# Mutations in a nanobody designed against a Flavonifractor Vgr protein

The target is the Gp5/Type VI secretion system Vgr protein OB-fold domain-containing protein from Flavonifractor, possibly a single domain of it.

Target sequence: MWLSDRRRPEREGEEPVQVGVVTLPGDPAGVWTGSERRDAVVFGPAGYTWVPAPGQEVLVLKTGEGYCVAGAKSSGEPGEITIRSGGGASVVLHADGSIDLAGTELRFNGALLAGGEEE

Starting nanobody (VHH) sequence: QVQLVESGGGSVQPGGSLRLSCVVSGYTFSIALIGWFRQVPGKGLEWVSGIEVDSGRGYYADSVKGRFTISQDNAKNTVYLQMNSLKPEDTAMYYCAAIPEYEDEDGKYIYWGKGTQVTVSS

Co-folded model of the target and the binder:
């Protein structure tokens, strides 16, 4: 029988892909998936850098070289794209085509373009 | 070696408040984060909140943001979880956990307290 029940990875505590929560910030990160996992390297698009913070829900993959984080659990409205930092800065592309930028300051090449006002 | 002792659990009505304490002692290595997990009977452990020991910065699961506040008193080696606006779904055994900066001598990445029960019911 070629079907490979006996050559298989453990199913119970070792699912190759799990949803976890970040417990230690950084890249690599610490993540809780039912056990504490360390040294989880963050993968994303080339040129995109995201450093996980505690409490973020993430997809965790077990590879031959260890664990890695492949992304964070997405949320939001259909047709909307949001990029947001832990400090409250965000870019929102709304389904109606409008764009919201939120943050304390906006700079271009180090020069302040907007912000520094408070309510 | 590392010991975590929780206290402050109890029974309260919905909308009530409790403050959990976790006293941490007996460690010989750096602790990066102290956190709270909870377990509802028949379910796995759920991460609730954590505090970076260095900075004092707190983090929260979405289900408790705005209602729970984590803090620390380093002079007393104690972490607190102030739980306000409690709901029946917050009923669980609450465990304090210490997450060392590095794997310890025994290959451990997390240390657990014994837990303190929180019950929210009419």
């Amino acid at each position: 029988m070629w079907l490979s029940d006996r050559r298989r990875p453990e199913r119970e505590g070792e699912e190759p892909v799990q949803v976890g929560v970040v417990t230690l910030p950084g890249d690599p990160a610490g993540v809780w998936t039912g056990s504490e996992r360390r040294d989880a390297v963050v993968f994303g698009p080339a040129g995109y850098t995201w450093v996980p913070a505690p409490g973020q829900e993430v997809l965790v993959l077990k590879t031959g070289e260890g664990y890695c984080v492949a992304g964070a659990k997405s949320s939001g409205e259909p047709g909307e794209i949001t990029i947001r930092s832990g400090g409250g800065a965000s870019v929102v592309l709304h389904a109606d085509g409008s764009i919201d930028l939120a943050g304390t300051e906006l700079r271009f090449n180090g020069a302040l373009l907007a912000g520094g006002e408070e309510e | 070696q590392v010991q975590l002792v929780e206290s402050g659990g109890g029974s309260v009505q919905p909308g009530g408040s409790l403050r959990l304490s976790c006293v941490v002692s007996g460690y010989t290595f750096s602790i990066a984060l102290i956190g709270w997990f909870r377990q509802v009977p028949g379910k796995g452990l759920e991460w609730v909140s954590g505090i970076e020991v260095d900075s004092g910065r707190g983090y929260y699961a979405d289900s408790v943001k705005g209602r729970f506040t984590i803090s620390q008193d380093n002079a007393k080696n104690t972490v607190y979880l102030q739980m306000n606006s409690l709901k029946p779904e917050d009923t669980a055994m609450y465990y304090c956990a210490a997450i060392p900066e590095y794997e310890d001598e025994d290959g451990k990445y997390i240390y657990w307290g014994k837990g303190t029960q929180v019950t929210v019911s009419s």

The site comprises target strand residues V21, T23, L24, W32, E36, R37, R38 and G55, and loop residues P25, A53 and P54. In the starting design, binder framework residues F37, L45 and W112 lie against target W32, while binder W47 covers target V21, P54 and G55. CDR1 and CDR2 also meet P54, and CDR3 reaches T23, L24, W32, E36 and R38.

Numbering is sequential along each chain and follows no antibody scheme. Each trial mutates the template, meaning the best design so far, and is compared with it. All structures and effects come from computation, not from experiment.

Trial 1. K108E+I110Q alters CDR3, where K108 has no stable target contact and I110 rests on target W32 and E36. In the presence of these mutations, predicted binding is greatly diminished. No reliable binding mode emerges. A polar amide may suit the tryptophan ring less well than isoleucine does, but the charge reversal at 108 could also contribute.

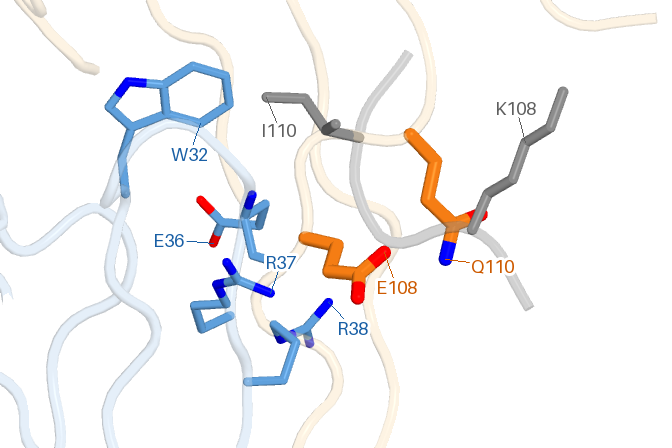
K108E+I110Q overlaid on the template pose near target W32, E36, R37 and R38, with old side chains gray, new ones orange and target residues blue. These views use one predicted model apiece and draw its polar contacts as dashes; the text follows the consensus of the predictions, so the two can differ.

Trial 2. I99V+P100I changes two CDR3 neighbors: I99 contacts target T23 and L24, and P100 forms a backbone hydrogen bond to target R38. According to the prediction, the pair makes the binder much worse at holding the target. The variant cannot be placed with confidence. Shorter reach at 99 or the loss of proline's rigidity may be responsible.

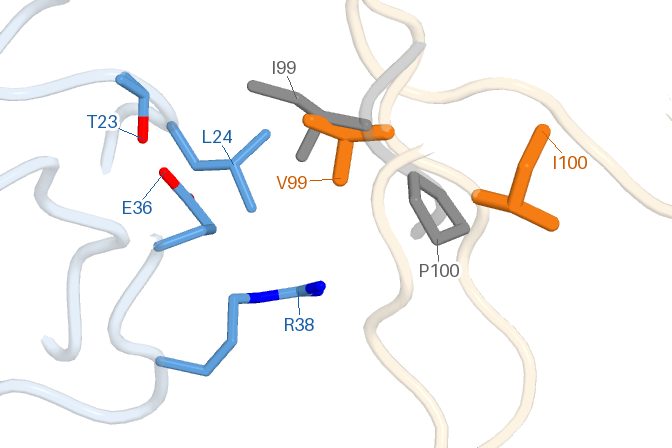
I99V+P100I overlaid on the template pose, with target T23, L24, E36 and R38.

Trial 3. Y109P replaces a CDR3 tyrosine that lies against target E36 and R38. Adding it to the binder should make binding weaker. Proline only grazes R38 and no longer meets E36. Its compact ring, which cannot donate a hydrogen bond, probably offers little to these charged residues.

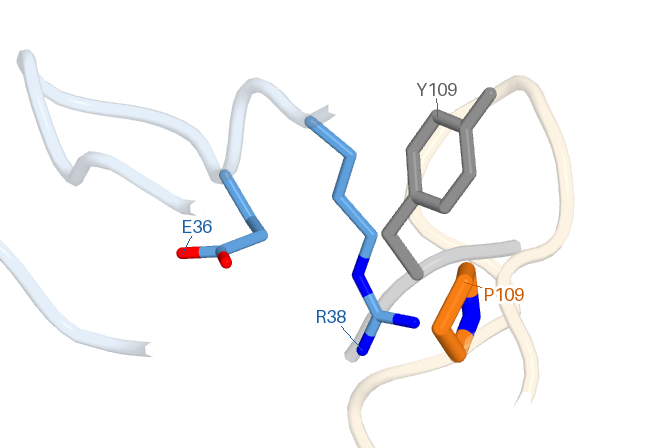
Y109P beside target E36 and R38.

Trial 4. I99F+Y102P replaces the isoleucine on target T23 and L24 and a CDR3 tyrosine in marginal contact with target R38. This variant is predicted to lose much of its affinity. Its placement is uncertain, so contacts give no explanation. Crowding by phenylalanine and a loop distorted by proline are both possible.

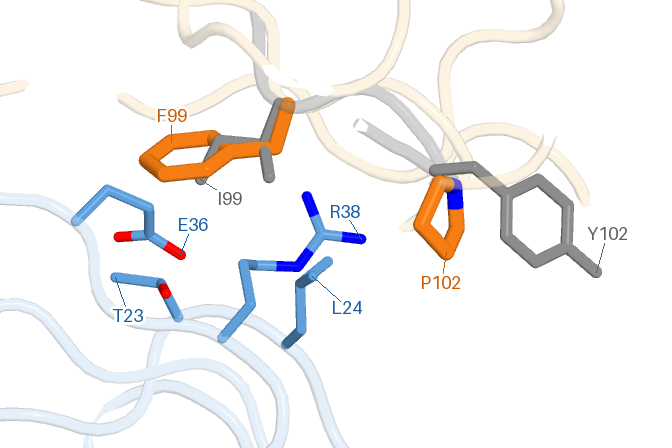
I99F+Y102P overlaid on the template pose, with target T23, L24, E36 and R38.

Trial 5. Y59S+E101P changes the CDR2 tyrosine resting on target P54 and a CDR3 glutamate with a backbone hydrogen bond to target R38. With both present, modelled binding appears diminished. No dependable complex is obtained. Serine removes an aromatic surface and proline removes a backbone NH, and either loss could matter.

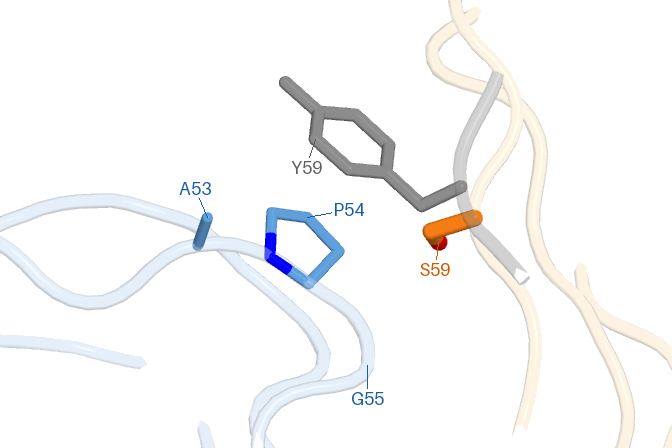
The Y59S mutation of this pair, with target A53, P54 and G55.

Trial 6. Y59M exchanges the tyrosine on target P54 for a flexible, nonpolar chain. According to the prediction, it leaves the binder far less able to hold the target. The model settles on no convincing arrangement. Aromatic rings stack well against proline, and methionine may be unable to replace that flat face.

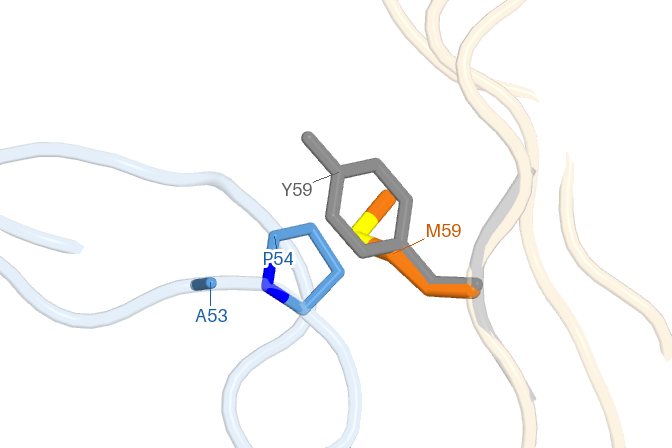
Y59M overlaid on the template pose, with target A53 and P54.

Trial 7. Y59I puts a branched aliphatic residue in place of the same tyrosine on target P54. This mutation should make binding much weaker. Again the binder's position is unresolved. Together with methionine, the result suggests that hydrophobicity alone is insufficient here.

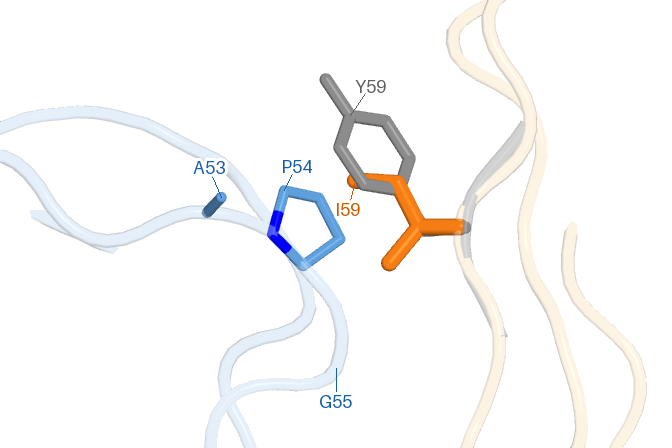
Y59I overlaid on the template pose, with target A53, P54 and G55.

Trial 8. I99E introduces a negative charge where isoleucine meets target T23 and L24. The variant shows a large loss of computed affinity and has no well-defined binding mode. A carboxylate would probably be costly to bury against L24 and might be repelled by nearby target E36.

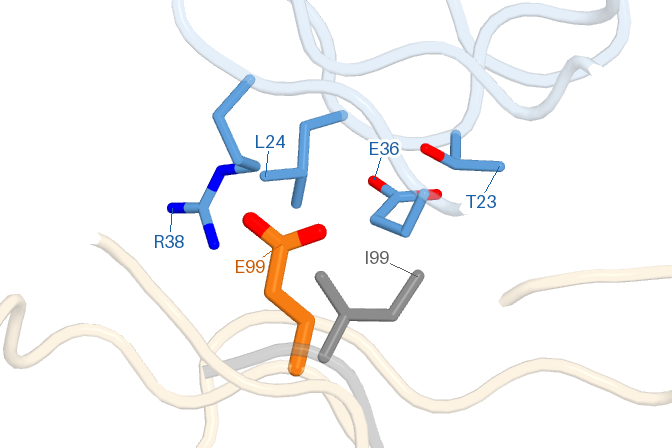
I99E overlaid on the template pose, with target T23, L24, E36 and R38.

Trial 9. Y59S, this time alone, replaces the ring on target P54. In its presence, predicted binding is diminished. Serine only brushes target P54 and G55, and binder W47 loses contact with P54 as binder E52 gains it. A backbone hydrogen bond to target R38 passes from binder E101 to Y109. All three substitutions at 59 are consistent with a preference for the ring, though why serine costs least is unclear. The starting design remains the template.

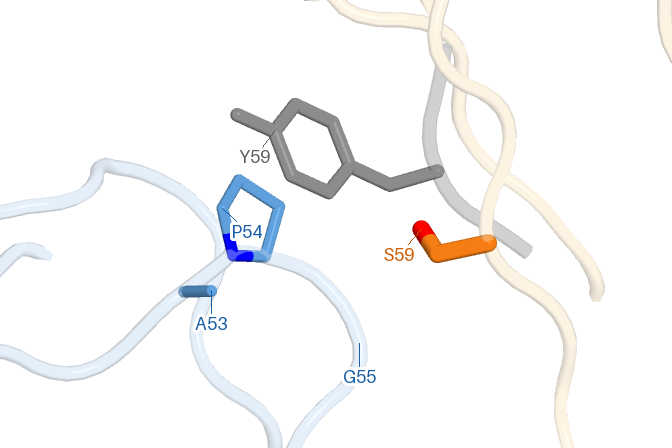
Y59S beside target A53, P54 and G55.

Trial 10. Y109N substitutes a small amide for the tyrosine against target E36 and R38. According to the prediction, it makes the binder better at holding the target. Asparagine keeps both contacts and adds a hydrogen bond to the E36 backbone, while binder L33 loses touch with target P54. The short amide seems well placed to pair with the target strand. Y109N is carried forward.

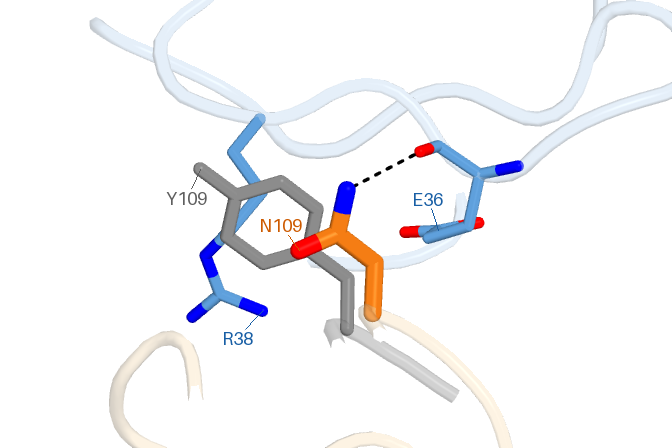
Y109N beside target E36 and R38.

Trial 11. N109Q lengthens by one methylene the side chain that touches target E36 and R38 and bonds to the E36 backbone. Adding it should weaken binding. Glutamine still touches both residues, but its hydrogen bond goes to R38 instead. Since the functional group is unchanged, asparagine's advantage probably lies in its length.

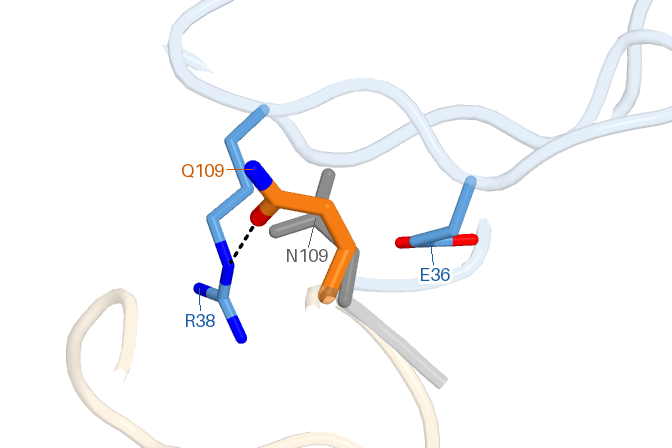
N109Q beside target E36 and R38.

Trial 12. E52L replaces a CDR2 glutamate that, in the current template, sits against target P25. The variant is predicted to gain affinity. Leucine keeps that contact, and binder N109 trades its packing against target R38 for a hydrogen bond. A hydrocarbon side chain is likely a better partner than a carboxylate for the nonpolar proline ring. The template now carries E52L+Y109N.

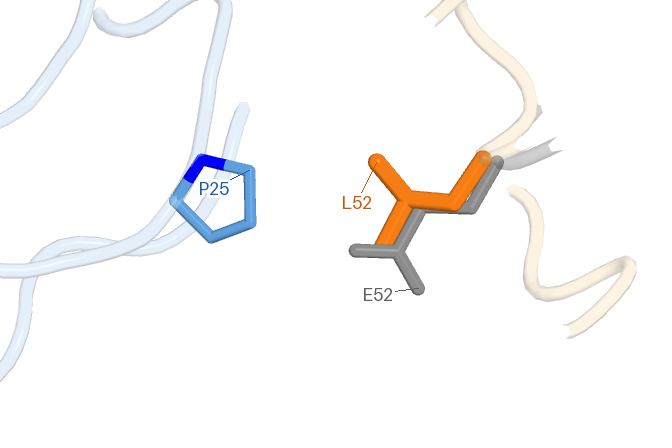
E52L beside target P25.

Trial 13. L52F+Y102I changes the leucine on target P25 and the tyrosine that skims target R38. In the presence of this pair, modelled binding is sharply diminished. Phenylalanine reaches target P54 as well as P25, I102 stays at the fringe of R38, and binder N109 packs against R38 again. These contacts do not explain the loss, which cannot be assigned to either mutation.

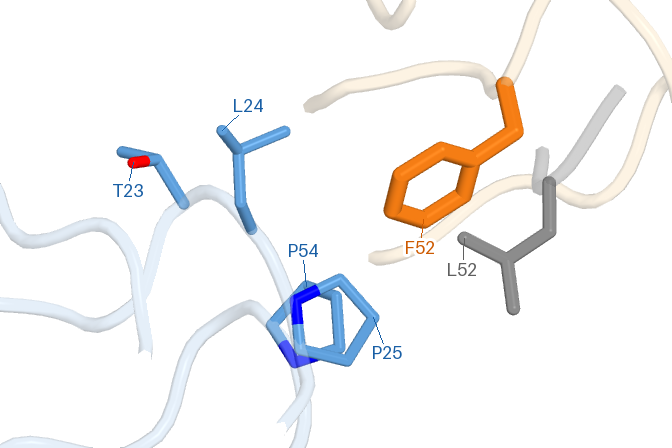
The L52F mutation of this pair, with target T23, L24, P25 and P54.

Trial 14. P100K+E101Q alters two residues that form backbone hydrogen bonds to target R38. The prediction is that the binder becomes much worse at holding the target. Both bonds persist, but binder N109 loses its packing and hydrogen bond with target E36 and leans on R38. Binder L33 shifts from target L24 to P54, and binder D62 approaches the like-charged target E57. The original pair may help shape CDR3 so that N109 can reach E36.

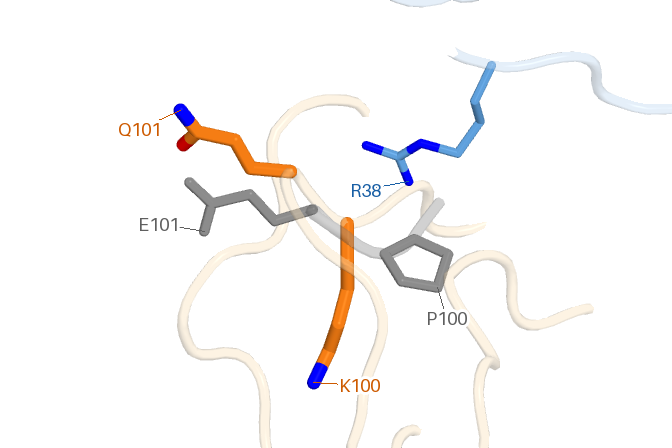
P100K+E101Q beside target R38.

Trial 15. L33M+I99L changes the CDR1 leucine, now touching target L24, and the CDR3 isoleucine, now touching target T23, L24 and E36. Adding the pair should make binding tighter. Methionine spans target T23 and P54, while L99 retains the isoleucine's partners. Binder N109 packs against target R38, and its hydrogen bond to that residue now comes from its backbone. A closer nonpolar fit is plausible, although the two mutations' contributions are not separated. Both join the template.

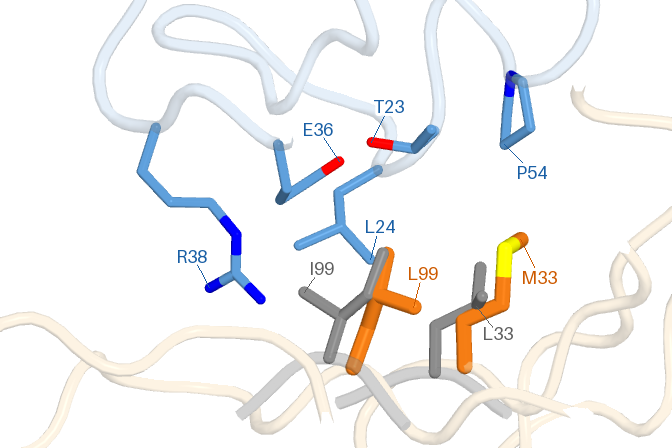
L33M+I99L with target T23, L24, E36, R38 and P54.

Trial 16. L99Y places an aromatic ring where leucine meets target T23, L24 and E36. The variant is expected to lose affinity. Tyrosine keeps these contacts and adds a hydrogen bond to E36, and binder M33 gains contact with L24. The contacts alone do not account for the outcome; accommodating a larger, partly polar group may cost more than the bond returns. The template is unchanged.

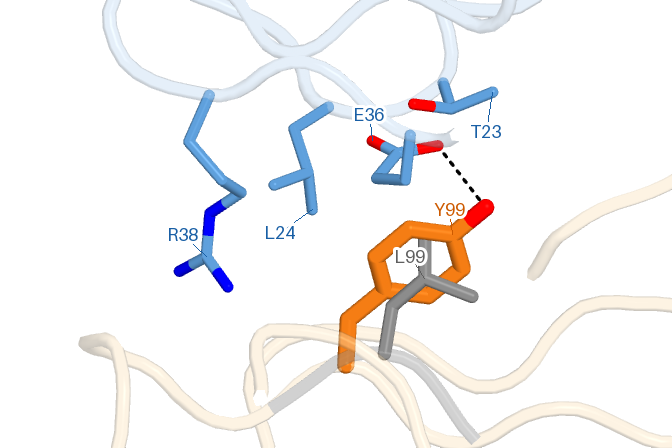
L99Y with target T23, L24, E36 and R38.

The best design overall is that of trial 15, L33M+E52L+I99L+Y109N. It is predicted to bind far better than the starting design, with moderate confidence in the modelled interface.

Final sequence: QVQLVESGGGSVQPGGSLRLSCVVSGYTFSIAMIGWFRQVPGKGLEWVSGILVDSGRGYYADSVKGRFTISQDNAKNTVYLQMNSLKPEDTAMYYCAALPEYEDEDGKNIYWGKGTQVTVSS

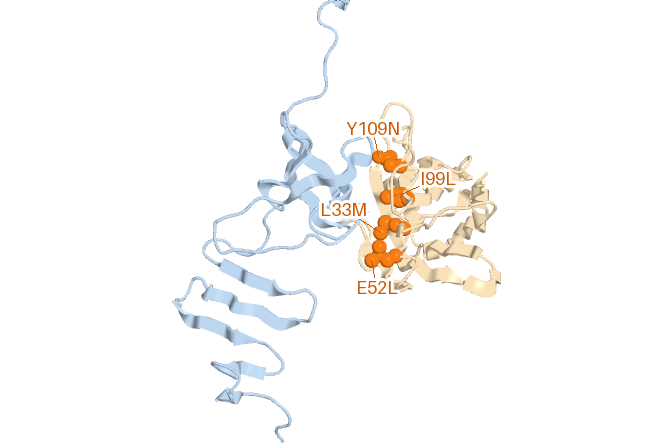
The whole final complex, with the target pale blue, the binder pale orange and side chains that differ from the start as orange spheres.

The predictions favor a binder that covers the target's nonpolar surfaces and hydrogen-bonds along the strand bearing E36 and R38. Binder F37, L45 and W112 gather around target W32, and binder W47 covers target V21, T23, P54 and G55, although these framework positions are not varied here. Near the target prolines, the preferred residues are tyrosine at 59, against P54, and leucine at 52, against P25. Methionine at 33 and leucine at 99 are favored as a pair around target T23. Along the charged strand, the predictions favor asparagine at 109, whose short amide meets the E36 backbone, with binder P100 and E101 retained for their backbone bonds to R38.

They disfavor serine, methionine or isoleucine at 59, glutamate or tyrosine at 99, and proline or glutamine at 109. Phenylalanine at 52, valine or phenylalanine at 99, and the changes at 100, 101, 102, 108 and 110 also warrant caution, though each is tested only in a pair. An added contact or hydrogen bond does not by itself improve predicted binding; side-chain size and shape appear to matter as well.